# A nanobody interface along the strand and helix of PqqD

A tyrosine projecting from a β-strand, able both to pack through its ring and to hydrogen bond through its hydroxyl, distinguished the site studied here. The target was coenzyme PQQ synthesis protein D (PqqD) from Cyclobacterium, and the binder was a nanobody of 119 residues. All structures and changes in binding were computed predictions, not measurements.

Target sequence: MSSKQISRSDSYVFNEIEGDIVMMDVSNGSYATLNETGKSIWLLLENPKTISEITEALLAEYEVSKEQCEKTVNEFLKKMAEANAIVIK

Starting nanobody: QVQLVESGGGLVQAGGSLRLSCAASGSISGIYTMGWYRQAPGKQRELVAAISSGGSIDYADSVKGRFTISRDNAKNTVYLQMNSLKPGDTAVYYCNLELLSPHYSIGYWGQGTQVTVSS

Structure prediction before any mutation:
């Protein structure tokens, strides 16, 4: 996981509405709303990144321990992968 | 990956009853809501009933007293008991599950089950 590249899936369209990212899977209508940290991670994935790169960027933005940041990032990425919103290579 | 499978729809006469089931498969943990929305032709999809992982229940005003939502936690299944059905209840009923986190929410829809109430 930590050395793999993470990128946005082509199956979702998204837009920013009222400060949140609102996303919908064009194939089945599943959806997501991302705020705060979730939005930050999604925006970082405009270009593919590793978990380490995502974590480093978030630690520069938020006052949180490295351990908690890694836990939050890993949990978020697992859920987004389960929803087919990201691709892990 | 979460999949939702609805069942129990069909054709019923006004005043009758139906029981819908929605089974959720996949990894479900944490804070979530499950429930039912419906959509009649030419109308917007509307909430019917929802139940949270903590047990809080919400009903649309139009169904209060006639519909009852319940949950079987062991099976990750929610049920909608629909009594005293009216022709205005005719719609496709969609199961919904929304996973909630401080940082995001992720929602899933079933494919829908048709409920038709004849007069």
């Amino acid at each position: 996981m930590s050395s793999k590249q993470i990128s946005r899936s082509d199956s979702y369209v998204f837009n920013e509405i009222e400060g949140d990212i609102v996303m919908m899977d064009v194939s089945n209508g599943s959806y997501a709303t991302l705020n705060e940290t979730g939005k930050s991670i999604w925006l970082l994935l405009e270009n593919p990144k590793t978990i380490s790169e995502i974590t480093e960027a978030l630690l520069a933005e938020y006052e949180v321990s490295k351990e908690q940041c890694e836990k939050t990032v890993n949990e978020f990425l697992k859920k987004m992968a389960e929803a087919n919103a990201i691709v892990i290579k | 990956q979460v999949q939702l499978v609805e069942s129990g729809g069909g054709l019923v006469q006004a005043g009758g009853s139906l029981r819908l089931s929605c089974a959720a498969s996949g990894s479900i943990s944490g804070i979530y809501t499950m429930g039912w929305y419906r959509q009649a032709p030419g109308k917007q999809r509307e909430l019917v009933a929802a139940i949270s992982s903590g047990g809080s229940i919400d009903y649309a005003d139009s169904v209060k007293g006639r519909f009852t939502i319940s949950r079987d936690n062991a099976k990750n299944t929610v049920y909608l008991q629909m009594n005293s059905l009216k022709p205005g209840d005719t719609a496709v009923y969609y199961c919904n599950l929304e996973l909630l986190s401080p940082h995001y929410s992720i929602g899933y829809w079933g494919q829908g089950t048709q409920v038709t109430v004849s007069s």

Numbering ran sequentially along each chain, without an antibody scheme. In the starting model, the binder's CDR3 loop lay along the target's strand and adjoining loop, pairing backbone to backbone with Tyr31, Thr33 and Asn35, while binder Tyr104 and Ile106 rested against a helix around target Lys79. Each trial modified the baseline, meaning the best design up to that point.

## The strand pairing and the nanobody body

The first trial changed serine 105 to isoleucine, where the binder's backbone was hydrogen bonded to that of target Thr33. The substitution was predicted to leave the nanobody less able to bind, and it was discarded. No reliable pose emerged, although a larger, wholly nonpolar side chain may have fitted poorly beside the paired strands.

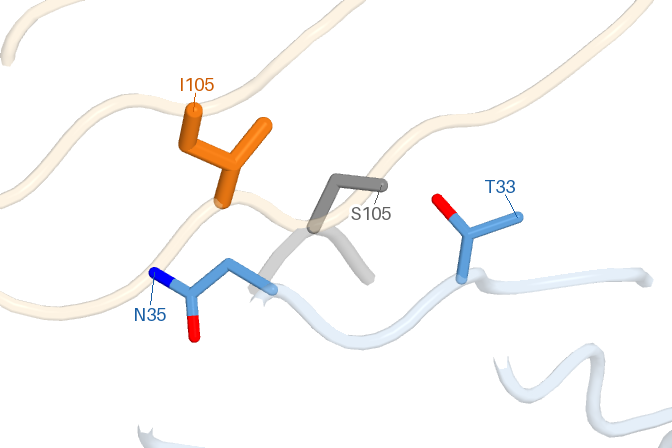
Serine 105 to isoleucine is shown near target Thr33 and Asn35, with the old side chain gray, the new one orange and target residues blue. Dashes in these pictures mark polar contacts in a single prediction; the text follows the consensus of the predictions, so the two can differ.

The second trial changed glycine 107, the backbone partner of target Tyr31, to methionine. Compared with the baseline, the variant was expected to be the weaker binder and was set aside. Its placement was uncertain. Glycine permits close approach and unusual backbone angles, either of which the pairing may have required.

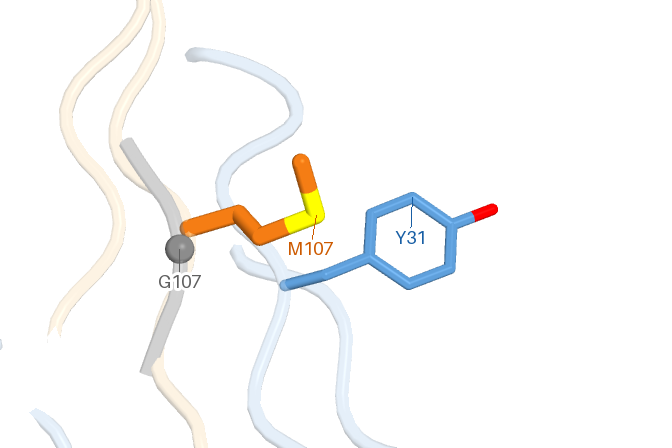
Glycine 107 to methionine is shown beside target Tyr31.

The third trial changed methionine 34 to arginine, at a CDR1 position with no persistent target contact. The complex was predicted to form more readily, and the variant became the baseline. Arg34 made no lasting contact either, so the contacts did not explain the gain.

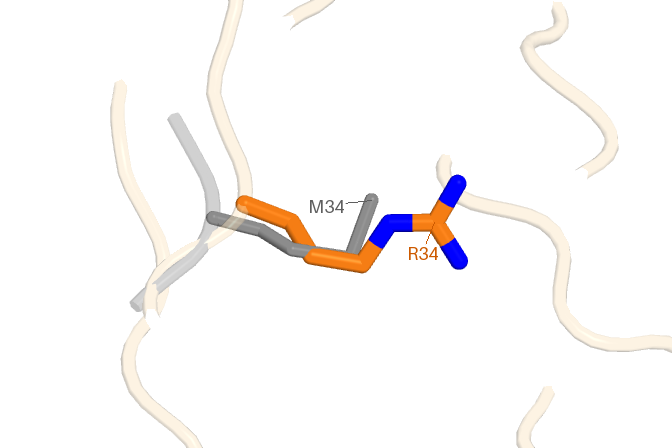
Methionine 34 to arginine is shown with no target residue near enough to draw.

## Around target Tyr31

The fourth trial changed glycine 107 to asparagine, again opposite the backbone of target Tyr31. The computed verdict was far worse binding, and glycine stayed. The nanobody could not be placed with confidence, which suggested that a polar side chain was no remedy for the restriction here.

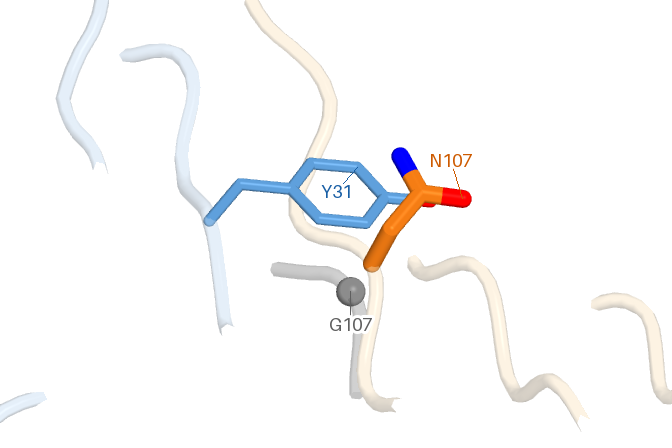
Glycine 107 to asparagine is overlaid on the earlier pose beside target Tyr31.

The fifth trial changed asparagine 96, which hydrogen bonded to target Tyr31, to valine. The variant lost heavily to the baseline on predicted affinity and gave no dependable pose. Valine resembles asparagine in size but lacks its amide, so loss of the hydrogen bond was a plausible cause.

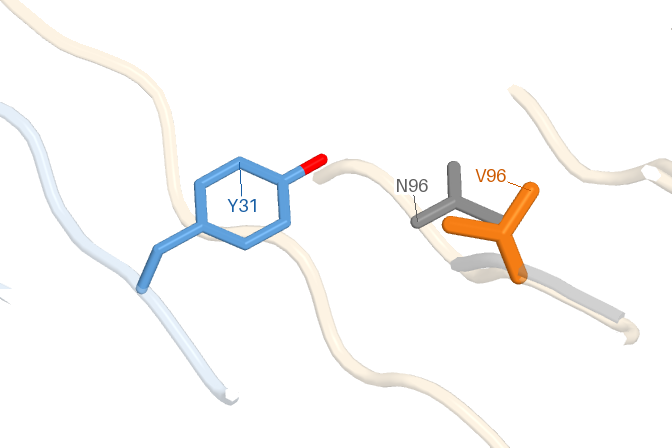
Asparagine 96 to valine is overlaid on the earlier pose near target Tyr31.

## Beside target Thr33 and Asn35

The sixth trial changed histidine 103 to glycine. The histidine had lain against target Thr37 and shared a backbone hydrogen bond with target Asn35. The modelled interface became stronger, and Gly103 joined Arg34 in the baseline. The backbone bond survived while the packing disappeared, suggesting that the ring was dispensable and that glycine let the loop turn more easily.

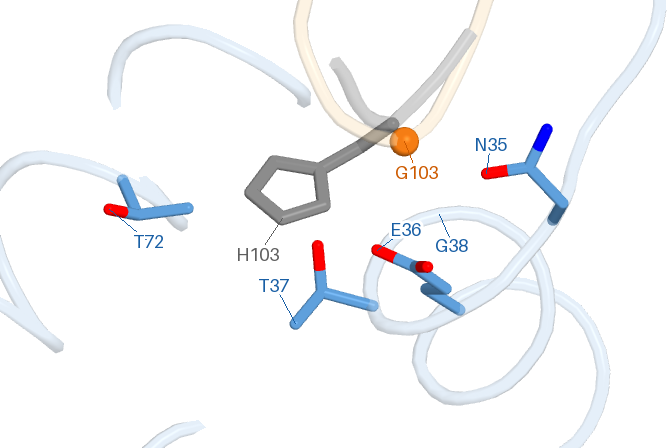
Histidine 103 to glycine is shown with target Asn35, Glu36, Thr37, Gly38 and Thr72.

The seventh trial changed serine 105, still paired with target Thr33, to leucine. This was expected to leave the nanobody much less able to bind, and it was not retained. The pose was unresolved, but as with isoleucine, hydrocarbon bulk seemed ill suited to the position.

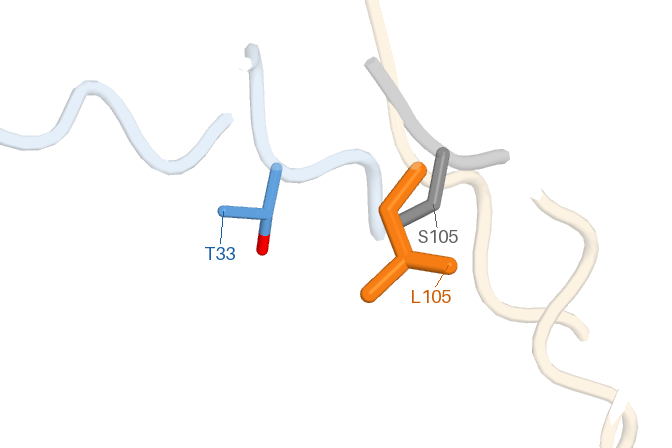
Serine 105 to leucine is shown beside target Thr33.

The eighth trial changed the same Thr33 partner, serine 105, to glutamate. The variant was predicted to be a far weaker binder than the baseline and was dropped. It too lacked a trustworthy pose. Since charged and nonpolar replacements had both fared badly, excess size was the likeliest shared cause.

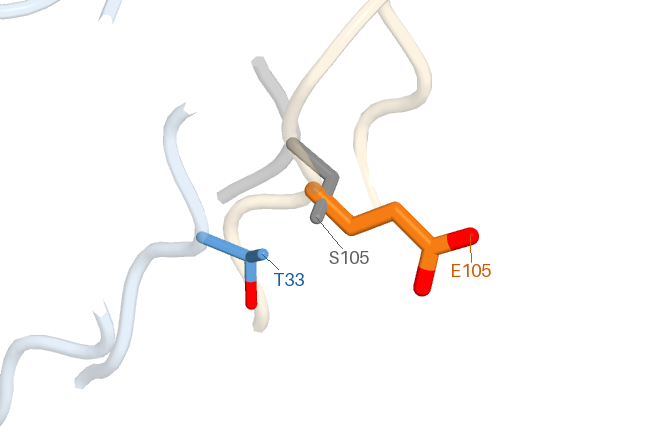
Serine 105 to glutamate is superimposed on the earlier pose beside target Thr33.

## Between strand and helix

The ninth trial changed isoleucine 106 to phenylalanine, where the baseline nestled against target Lys79, Met80 and Ala83. The complex was expected to form less readily, so isoleucine remained. The ring touched target Ala32, Lys79 and Ala83 but no longer Met80, and binder Gln1 lost its hydrogen bond to target Asn84. The space between strand and helix apparently suited a compact aliphatic group better than a broad ring.

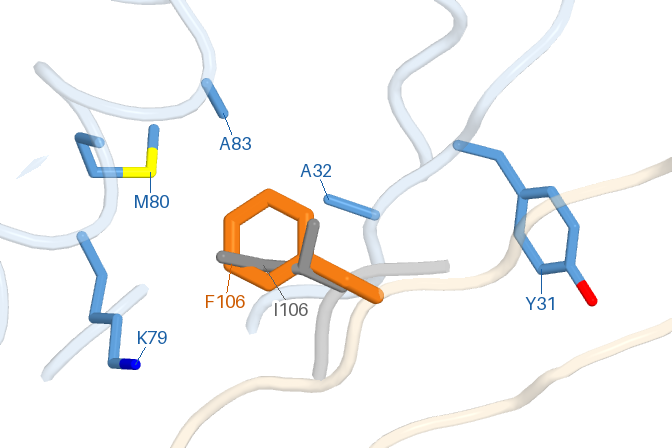
Isoleucine 106 to phenylalanine is shown among target Tyr31, Ala32, Lys79, Met80 and Ala83.

The tenth trial combined asparagine 96 to serine with serine 105 to glycine. The original residues had hydrogen bonded to target Tyr31 and the Thr33 backbone, respectively. The prediction was much poorer binding, and neither substitution was kept. No convincing arrangement was found. Serine may have been too short to reach the tyrosine, or glycine may have loosened the strand, but the effects could not be separated.

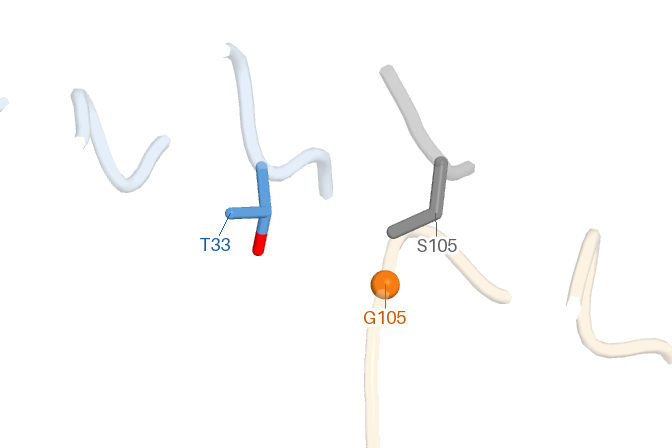
Serine 105 to glycine is overlaid on the earlier pose next to target Thr33.

The eleventh trial changed glycine 107 to alanine and tyrosine 108 to phenylalanine. The glycine had paired with target Tyr31, and the tyrosine had leaned on target Ser30. The variant lost to the baseline on computed affinity and was discarded.

The pose shifted, with Ala107 pairing with the backbone of target Thr33 and Phe108 meeting target Ala32 and Ala83. Binder Gln1 exchanged its hydrogen bond to target Asn84 for one to Asp25, binder Gln3 touched target Asn28, and binder Arg45 replaced Asn96 in bonding to target Tyr31. Binder Gly103 also parted from target Asn35. Even a methyl group at 107 may have forced the strands out of register, though the neighbouring substitution could have contributed.

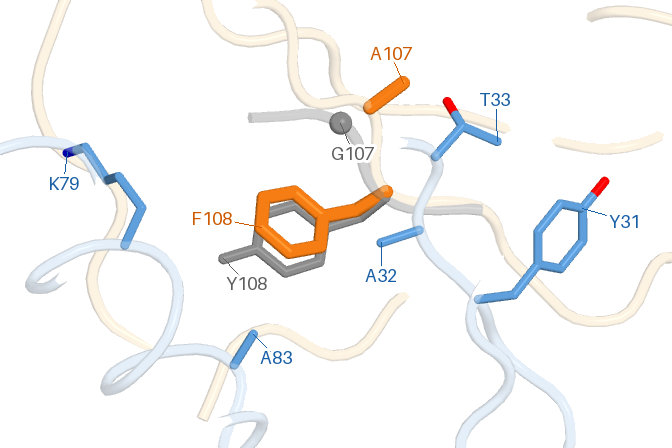
Glycine 107 to alanine and tyrosine 108 to phenylalanine are shown with target Tyr31, Ala32, Thr33, Lys79 and Ala83, the old binder overlaid on the new pose.

The twelfth trial changed glycine 107, opposite target Tyr31, to phenylalanine. The interface was predicted to become far weaker, and the baseline stood. No reliable pose was obtained. Setbacks with such varied residues suggested that the position had little tolerance for any side chain.

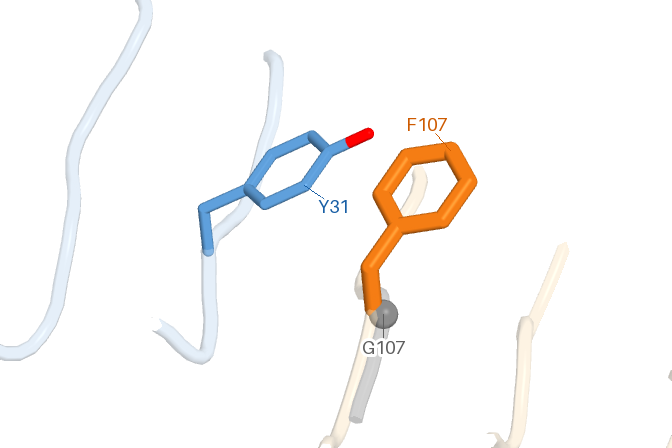
Glycine 107 to phenylalanine is shown beside target Tyr31.

## The two arms of CDR3

The thirteenth trial combined leucine 99 to tyrosine with serine 105 to threonine. The leucine had made no consistent contact, while the serine had paired with target Thr33. Together the substitutions were predicted to leave the nanobody better able to bind, and both entered the baseline.

Tyr99 lay against target Lys79, and Thr105 preserved the backbone pairing. New hydrogen bonds linked binder Ser29 to target Lys79, binder Glu98 to target Tyr31, and the backbones of binder Trp109 and target Gly29, although binder Tyr104 lost contact with target Leu34. An aromatic ring can cover the hydrocarbon stem of lysine, and threonine favors strands while remaining small and hydroxylated. Either could have helped, but neither was tested alone.

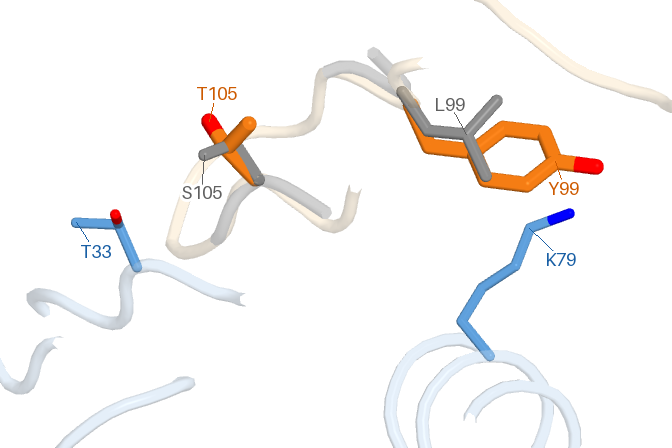
Leucine 99 to tyrosine and serine 105 to threonine are shown with target Thr33 and Lys79.

The fourteenth trial changed leucine 97, which had no stable target contact, to phenylalanine. The variant was expected to be the stronger binder and became the baseline. Phe97 only grazed target Tyr31, but binder Ser29 gained packing against target Lys78 and hydrogen bonds to Glu82. The benefit may therefore have been indirect, with the larger residue settling CDR1 against the helix.

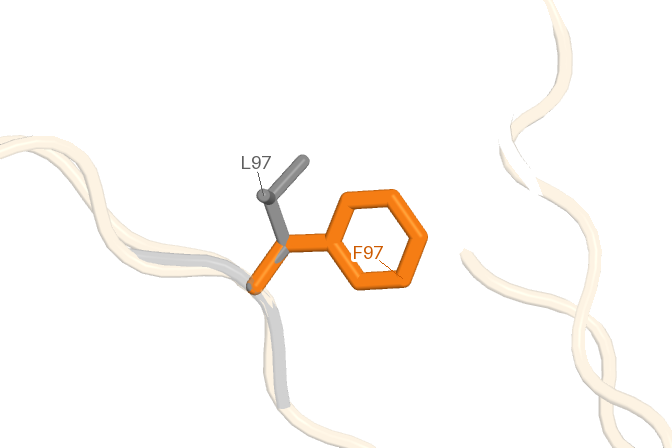
Leucine 97 to phenylalanine is shown with no target residue close enough to include.

The fifteenth trial changed tyrosine 99, which rested on target Lys79, to phenylalanine. The complex was predicted to form about as readily, and the baseline kept tyrosine. Phenylalanine made the same contact, implying that the hydroxyl contributed little.

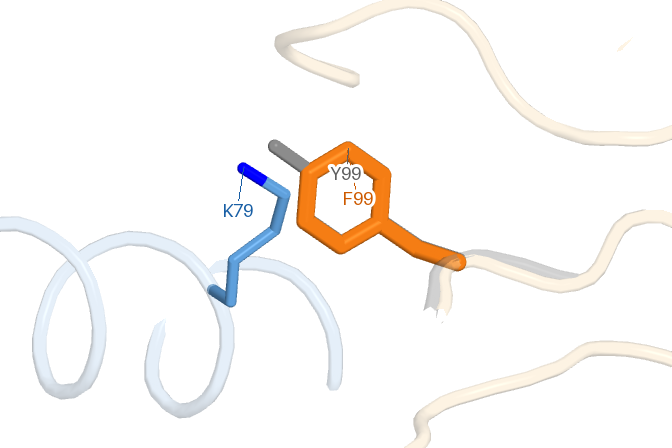
Tyrosine 99 to phenylalanine is shown against target Lys79.

The sixteenth trial changed glycine 103 to glutamate and tyrosine 104 to asparagine. The glycine had bonded to the backbone of target Asn35, and the tyrosine had packed against target Phe76 and Lys79. The computed outcome was far worse binding, and both substitutions were rejected. The pose was indeterminate. Lost aromatic packing, a charged and less flexible turn, or both could have been responsible.

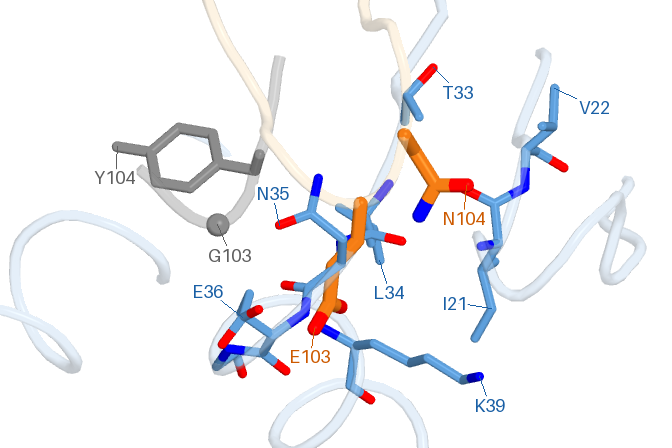
Glycine 103 to glutamate and tyrosine 104 to asparagine are overlaid on the earlier pose near target residues including Thr33, Leu34, Asn35, Glu36 and Thr37.

## CDR1 and the helix

The seventeenth trial changed serine 29 to proline. The serine had touched target Lys78 and hydrogen bonded to Lys79 and Glu82, partly through backbone atoms. The variant lost to the baseline by a wide margin on predicted affinity. Pro29 held no steady contact, and binder Tyr32 lost its packing against target Lys79. Proline has neither a hydroxyl nor a backbone NH, and it probably both removed hydrogen bonds and reshaped the loop.

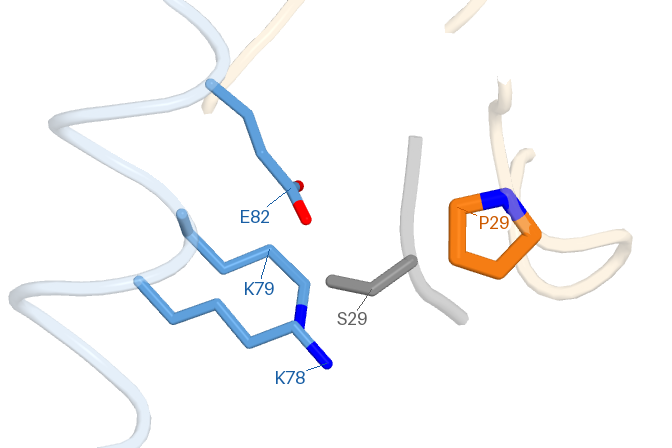
Serine 29 to proline is shown with target Lys78, Lys79 and Glu82.

## The interface as a whole

The best design was that of the fourteenth trial, carrying Arg34, Phe97, Tyr99, Gly103 and Thr105. It was predicted to bind far better than the starting nanobody, through a confidently modelled interface.

Final sequence: QVQLVESGGGLVQAGGSLRLSCAASGSISGIYTRGWYRQAPGKQRELVAAISSGGSIDYADSVKGRFTISRDNAKNTVYLQMNSLKPGDTAVYYCNFEYLSPGYTIGYWGQGTQVTVSS

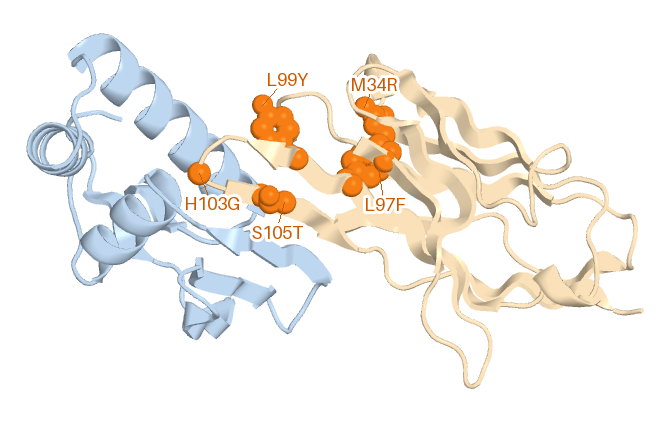
The final complex is shown with the target pale blue, the binder pale orange and the side chains that differ from the start as orange spheres.

The predictions favored a binder whose backbone paired with target Asn35, Thr33, Tyr31 and Gly29 through positions 103, 105, 107 and 109. That pairing was best served by glycine at 103 and 107 and a small hydroxylated residue at 105. Target Tyr31 was further held by the polar groups of binder Asn96 and Glu98 and the ring of Trp109.

Against the target helix, centred on Lys79, the favored binder offered aliphatic Ile106, aromatic Tyr104, either tyrosine or phenylalanine at 99, and a hydrogen-bonding Ser29 that also reached target Glu82. Binder Arg34 and Phe97 helped with little or no direct contact. The predictions disfavored every side chain tried at 107, residues larger than threonine at 105, phenylalanine at 106, loss of the amide at 96, proline at 29, and the combination of Glu103 with Asn104.